# Reshaping a nanobody interface on CutA

A tryptophan on a β-strand stood out in this site on the bacterial divalent-cation tolerance protein CutA. Tyrosines and glutamates accompanied it, and the site extended across loops onto neighboring helices.

Target sequence: MTGINIVLTTCPSTEVAESIARKLVDEKLAACVNIISSVQSIYKWKGEVCAESECLLLIKTSVDRTEELKRMICEIHPYELPEVVVLNSTDGLKEYFEWVNNSVKREV

Starting nanobody (VHH): EVQLQASGGGFVQPGGSLRLSCAASGATSSLHTAGWFRQAPGKEREFVSAILLKNPDIHYYADSVKGRFTISRDNSKNTVYLQMNSLRAEDTATYYCAWFGPMGWGERHGYWGQGTQVTVSS

Predicted complex (target, then binder):
Amino acid sequence: MTGINIVLTTCPSTEVAESIARKLVDEKLAACVNIISSVQSIYKWKGEVCAESECLLLIKTSVDRTEELKRMICEIHPYELPEVVVLNSTDGLKEYFEWVNNSVKREV
Amino acid sequence: EVQLQASGGGFVQPGGSLRLSCAASGATSSLHTAGWFRQAPGKEREFVSAILLKNPDIHYYADSVKGRFTISRDNSKNTVYLQMNSLRAEDTATYYCAWFGPMGWGERHGYWGQGTQVTVSS
């Protein structure tokens, strides 16, 4: 077990994505956030297919911080029903995972 | 149905100030975010600012307006404001307010006001 999750969420603009990413890092809820601009989101909403340009956040955090991270995202996200999906990592570079864990440790 | 009334645009010299208002009427309880967007001639509409309706302490700004514009909500009214200070020529645009439902800021996720013109020129 790696003890590390990757959390995915989408945002309506780069400015919102950067603001959320900075907040999560500042609160020690994420070690790193990758922002992938210009993703196209295609989905059905109220009976119609929608296509929108969004930003995707890849958020690296520990298993221990994931529940608080999800709550913070839902609190600050501009959508009432944001995409928040958790992926459990199965393997990776040990030293990188140690850095992620240390970066999000709660202060005593 | 929700109706939005945007007002407060006008002509102003560089360095001046304007305050835009966006009053919402109708069934607004399902709406989550309100925001301001702008469109200059020949350009695509761009994000300016947004505020969470149920938690107004949470707000967002485009980089080009940070420190100059302030979005706010009147707690007693369904009205969102944009205070625009230190206006520049590049702020000239038609400004649109929008109130959005649960899942997005696309055309199908909310209600849009008619634009109000802001012109910054000597």

All structures and binding effects were computed with a model, and none was measured. Numbering runs sequentially along each chain, without an antibody scheme. Each variant was made from, and compared with, the best design so far, called the baseline.

## CDR3 at the strands, CDR2 at the helix

The first variant, G106→S/H109→D, changed CDR3. Binder G106 had grazed target E52, while H109 had lain against target Y43 and W45 and hydrogen-bonded to Y43. One would expect this variant to bind more weakly than the baseline. S106 gained packing and a backbone hydrogen bond with E52, but D109 scarcely reached W45. Trading aromatic contacts for a negative charge near glutamates may have outweighed the gain.

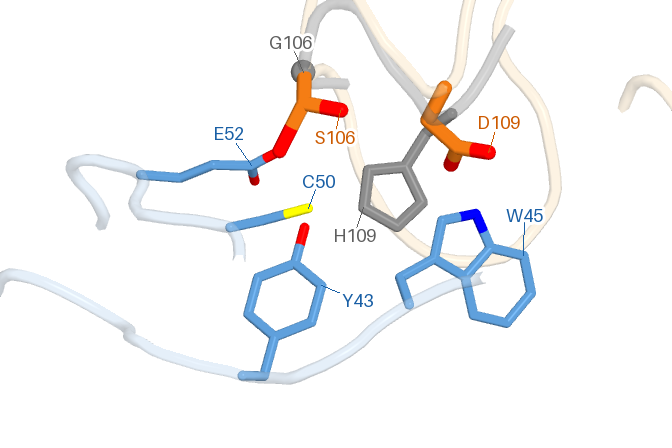
H109→D and G106→S near target Y43, W45 and E52, with old side chains in gray, new ones in orange and target residues in blue. Each close-up shows one of several predicted models, with close polar atoms joined by dashes; only those that persist from model to model count as bonds in the text.

L52→Y enlarged a CDR2 leucine that had skimmed target E75 through P78. The substitution was predicted to reduce affinity sharply. No reliable placement emerged, so a lack of room for the ring remained a guess.

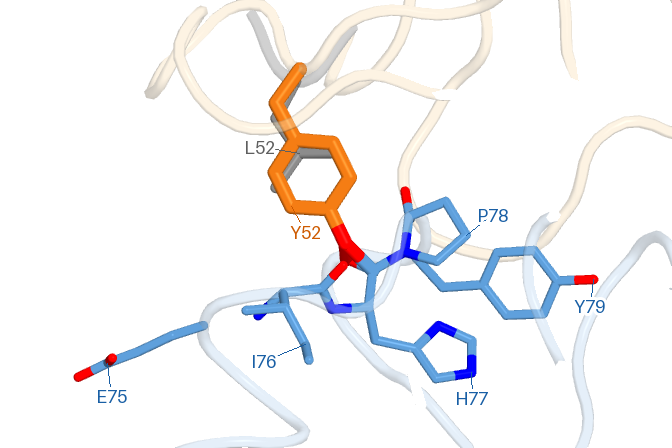
L52→Y beside target E75, I76, H77 and P78.

P102→I/G106→N replaced a CDR3 proline whose backbone had paired with target E80 and L81, along with the glycine near target E52. Predicted affinity was roughly maintained, and the baseline stayed. I102 kept the pairing and reached target W45 and L81, while N106 hydrogen-bonded to E52. Losses elsewhere, including binder M103 against W45, may have offset these gains.

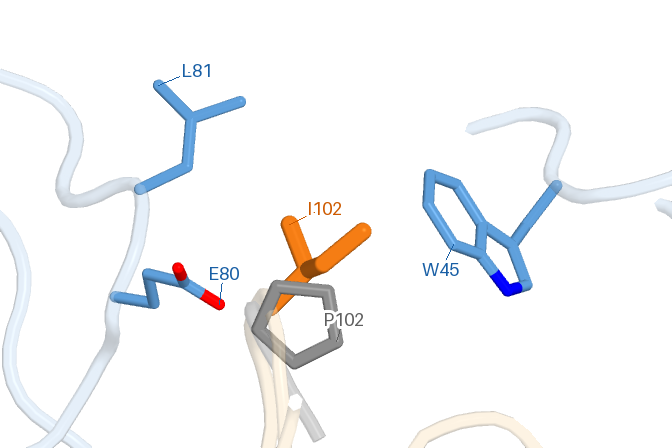
P102→I with target W45, E80 and L81.

P102→V changed that backbone-paired proline alone. Here the mutation raised predicted binding, and the variant became the baseline. Valine preserved the pairing and added contact with target W45 and L81, while binder M103 reached target Y79. Both nonpolar packing and release from proline's rigid ring could have helped.

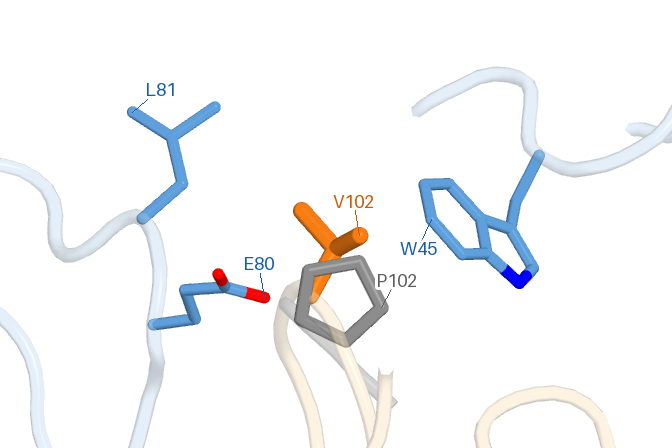
P102→V with target W45, E80 and L81.

L52→M/G104→W altered the leucine, now resting on target I76, and a CDR3 glycine that had brushed target Y79. The model suggested that the pair left affinity lower than before. M52 still met I76, and W104 spread over target Y43, W45, E52, E54 and Y79, hydrogen-bonding to E54. However, binder M103 lost W45 and Y79, so the indole may have gained its contacts at a neighbor's expense.

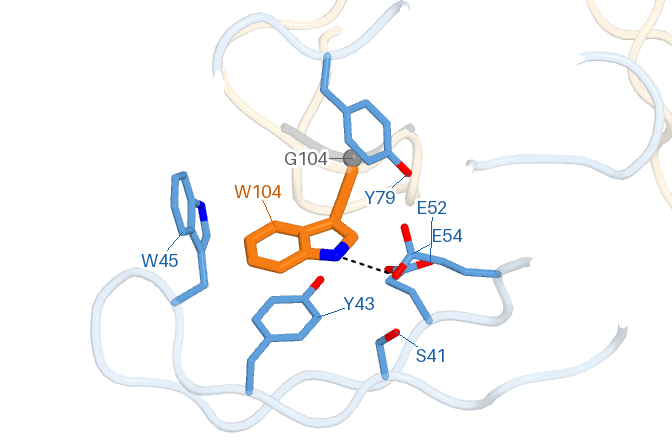
G104→W among target Y43, W45, E52, E54 and Y79.

Next came L52→I/D57→S/M103→R. In CDR2, L52 had touched target I76 and D57 had lacked a steady partner, while in CDR3, M103 had lain against target W45, Y79 and L81. One would expect this variant to bind more tightly, and all three mutations were carried forward. I52 retained I76 and S57 stayed free, while R103 kept both aromatic contacts and formed a salt bridge with target E54. Arginine's long stem and charged tip plausibly suited this aromatic, acidic patch, although its contribution was not isolated.

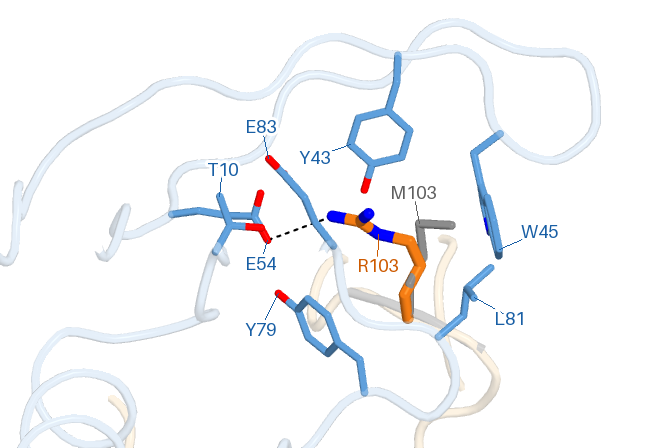
M103→R among target W45, E54, Y79 and L81.

R103→M/G104→Y removed that salt-bridging arginine and enlarged the glycine beside target Y79. The double substitution reduced predicted affinity. M103 touched only target L81, while Y104 settled against target Y43, E54 and Y79. The added ring apparently could not compensate for the lost charge pair and W45 packing.

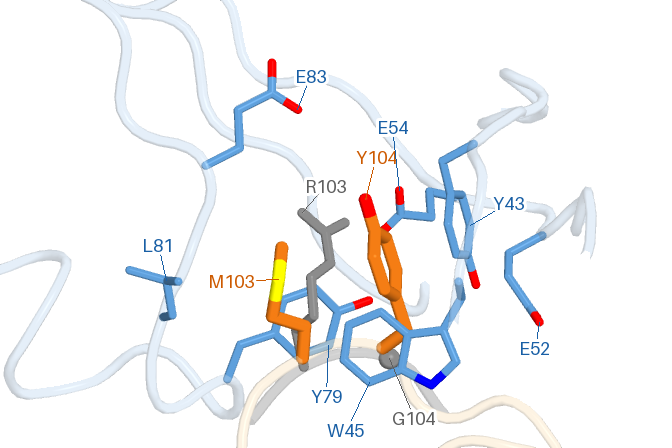
R103→M and G104→Y near target Y43, E54, Y79 and L81.

V102→G/R108→N removed the valine lying against target W45 and L81, and a CDR3 arginine that had formed a salt bridge with target E48 and a hydrogen bond to the K46 backbone. Computed affinity increased, making this the baseline. G102 kept the backbone pairing and added a hydrogen bond to target E80, while N108 rested on target C50. Binder H32 also gained a bond to the target Y79 backbone, and binder R103 reached target Y43 and L81. Glycine's flexibility may have let the loop seat better, though either mutation could have contributed.

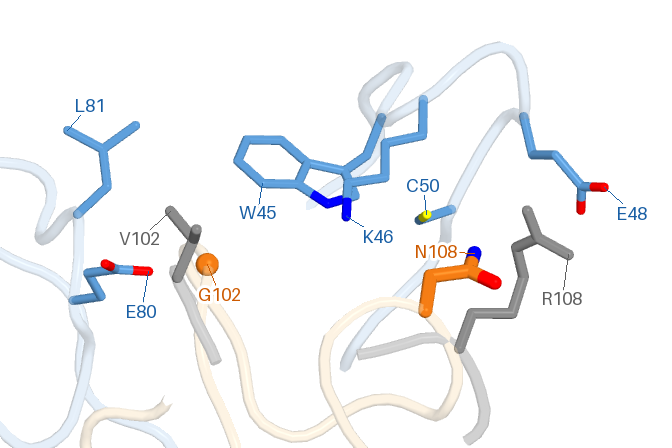
V102→G and R108→N with target W45, E48, C50, E80 and L81.

## CDR1 and CDR3 along the target's 77–81 loop

T33→A/S57→N changed a CDR1 threonine that had touched target P78 and hydrogen-bonded to its backbone, plus the unengaged CDR2 serine. Here predicted binding held about steady, and the baseline was retained. A33 still touched P78, and N57 found no lasting partner, suggesting that the threonine's hydrogen bond was dispensable.

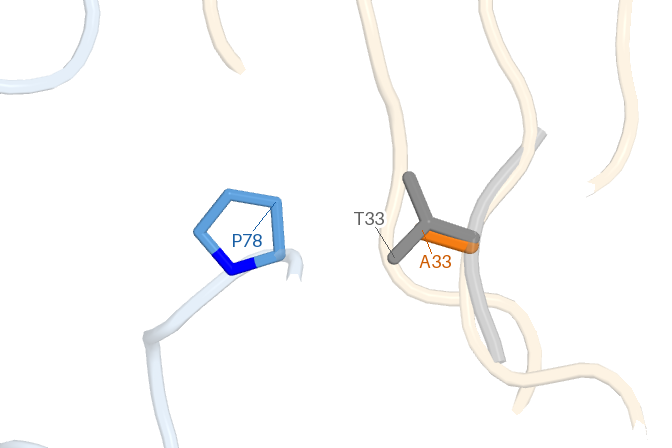
T33→A beside target P78.

T33→M/G104→I/G106→R enlarged three small residues. T33 had held target P78, G104 had skimmed target E52 and Y79, and the G106 backbone had bonded to E52. The model suggested that affinity ended far lower than before. It gave no dependable binding geometry, so crowding was plausible but could not be traced to one mutation.

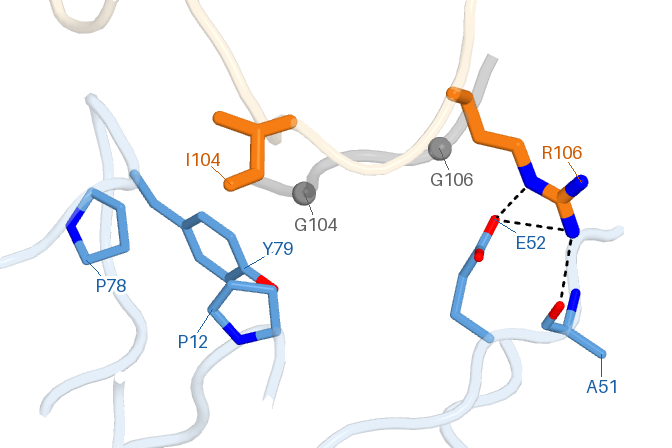
G106→R and G104→I near target P12, E52, P78 and Y79.

G102→P/R103→F replaced the glycine bonded to target E80 and L81, and the arginine that engaged target Y43, W45, L81 and E54. One would expect this variant to bind much more weakly. P102 lost the extra E80 bond, and F103 retained only packing with Y43. Binder H32 also lost its hold on target H77, P78 and the Y79 backbone, suggesting that the disturbance spread from CDR3 to CDR1.

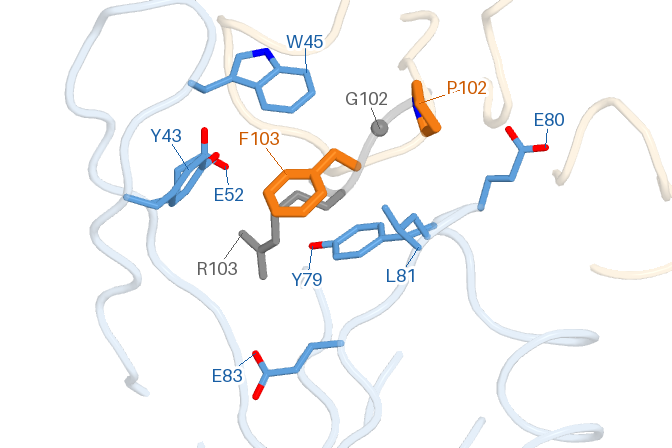
R103→F and G102→P with target Y43, W45, E80 and L81.

I52→L/R103→F made the same arginine replacement with G102 intact, and swapped the isoleucine on target I76. The substitutions were predicted to reduce affinity. L52 kept I76, although binder I58 lost target E75. F103 still lay against target Y43, W45 and L81, but without the Y43 hydrogen bond or E54 salt bridge. Packing alone therefore seemed a poor replacement for arginine's polar interactions.

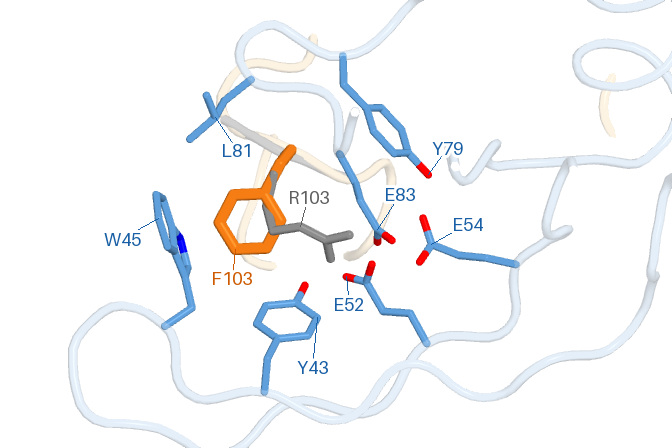
R103→F among target Y43, W45, E54 and L81.

## The CDR2 rim and the center of CDR3

N55→R/G104→L changed a CDR2 asparagine at the fringe of target E75 and the glycine near target E52 and Y79. Predicted affinity fell steeply relative to the baseline. The complex could not be modelled with confidence, leaving no contacts to explain the drop and no evidence of a salt bridge to E75.

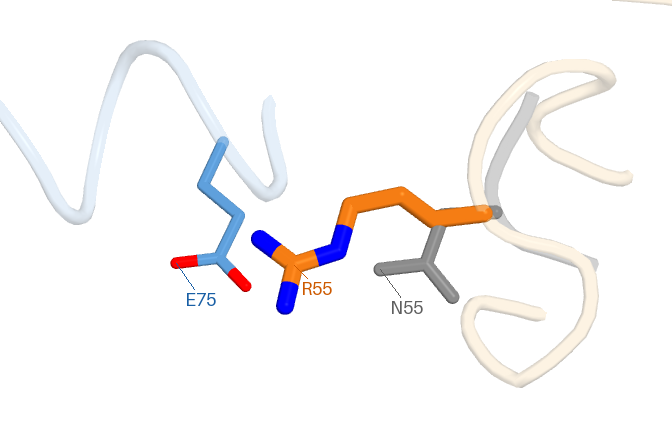
N55→R near target E75, with the variant laid onto the earlier design's pose.

W105→Y shrank a CDR3 tryptophan nestled against target P12, V16, P78 and Y79. Here a single mutation lowered predicted binding greatly. Tyrosine kept the other partners but missed V16, and binder framework residue F47 lost target E15. The larger indole was probably needed to span the gap between the target's loop and helix.

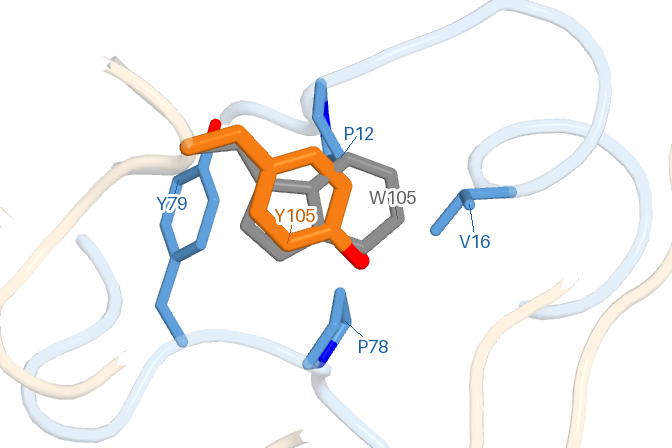
W105→Y among target P12, V16, P78 and Y79.

G102→P, now alone, replaced the glycine bonded to target E80 and L81. The model suggested that this left affinity far below the baseline. Proline kept the backbone pairing and touched target W45, but the extra E80 bond vanished, and binder H32 again lost target P78 and its bonds to the H77 and Y79 backbones. Proline's constrained backbone and missing amide hydrogen were likely causes, and could also account for much of the earlier G102→P/R103→F result.

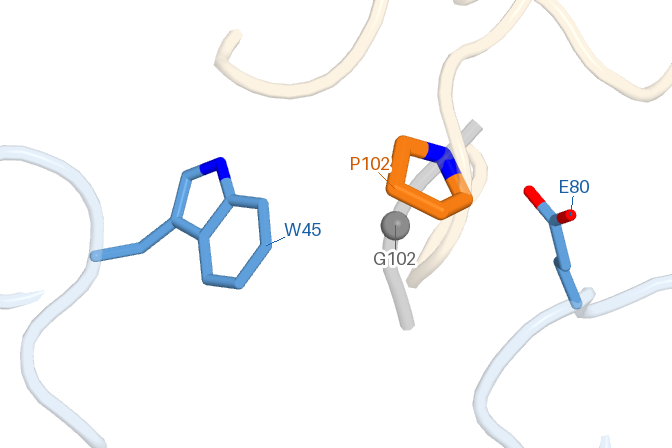
G102→P beside target W45 and E80.

H32→Y/G102→L/R103→L changed the CDR1 histidine lying along target H77 through E80, the glycine bonded to target E80 and L81, and the arginine paired with target E54. One would expect weaker binding from this variant. All three new side chains found packing partners, but the histidine's hydrogen bonds, the extra E80 bond and the arginine's polar contacts disappeared. Their combined loss probably outweighed the nonpolar contact.

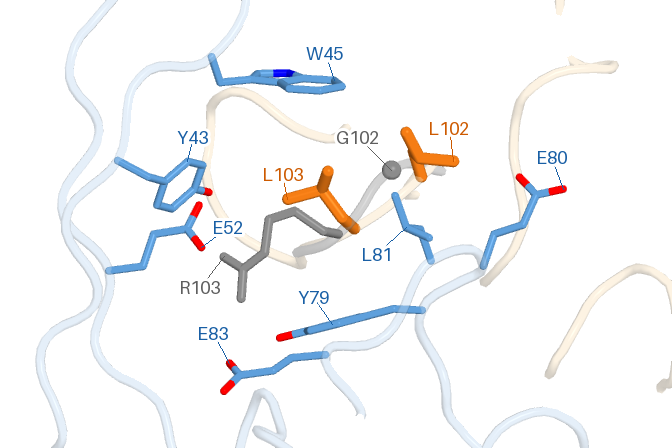
R103→L and G102→L near target Y43, W45, E80 and L81.

G104→S added a small polar side chain where glycine had only brushed target E52 and Y79. The substitution was predicted to be about neutral for affinity and was not adopted. Serine hydrogen-bonded to target Y43 and E52 and touched Y79. Those bonds may merely have repaid the cost of displacing water.

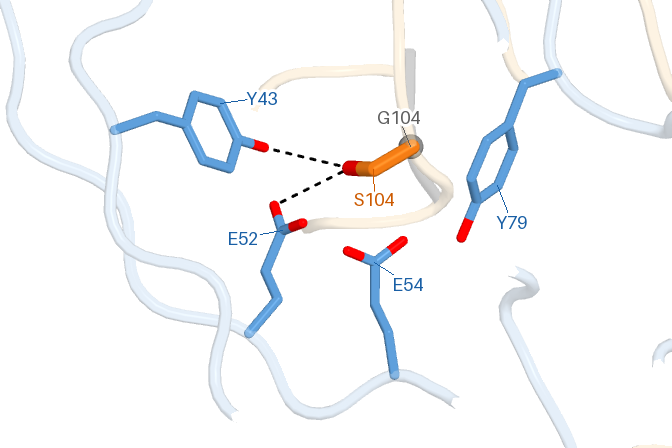
G104→S with target Y43, E52, E54 and Y79.

## The whole interface

The best design carried L52→I/D57→S/P102→G/M103→R/R108→N. It was predicted to bind far better than the starting nanobody, with a confidently modelled interface.

Final sequence: EVQLQASGGGFVQPGGSLRLSCAASGATSSLHTAGWFRQAPGKEREFVSAIILKNPSIHYYADSVKGRFTISRDNSKNTVYLQMNSLRAEDTATYYCAWFGGRGWGENHGYWGQGTQVTVSS

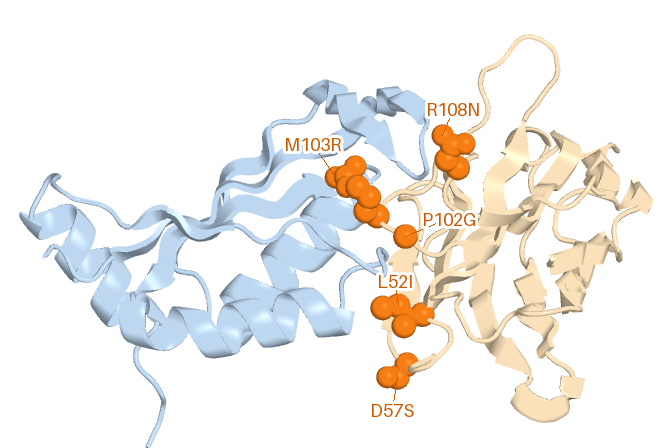
The final complex, with the target in pale blue, the binder in pale orange and side chains that differ from the start as orange spheres.

The predictions favored a binder anchored by CDR3. Tryptophan at 105 spanned target P12, V16, P78 and Y79, and glycine at 102 bonded through its backbone to target E80 and L81. Arginine at 103 combined packing against target Y43 and W45 with a salt bridge to E54, although it was only ever changed alongside other residues.

Around this core, the favored design kept binder H32 on the target's 77–80 loop and binder H109 on target Y43 and W45. An aliphatic residue at binder position 52 met target I76, and framework F47 and Y60, never varied, lay against the helices. Alanine at binder position 33, different small polar residues at 57 and loss of the charge at 108 all appeared acceptable.

The predictions disfavored proline at 102 and tyrosine at 52 or 105 most clearly. Combined mutations also argued against nonpolar replacements for R103, aspartate at 109 and bulky residues at 104, where glycine or serine sufficed. Overall, they favored preserving the central hydrogen bonds, salt bridge and tryptophan fit over adding contacts with larger side chains.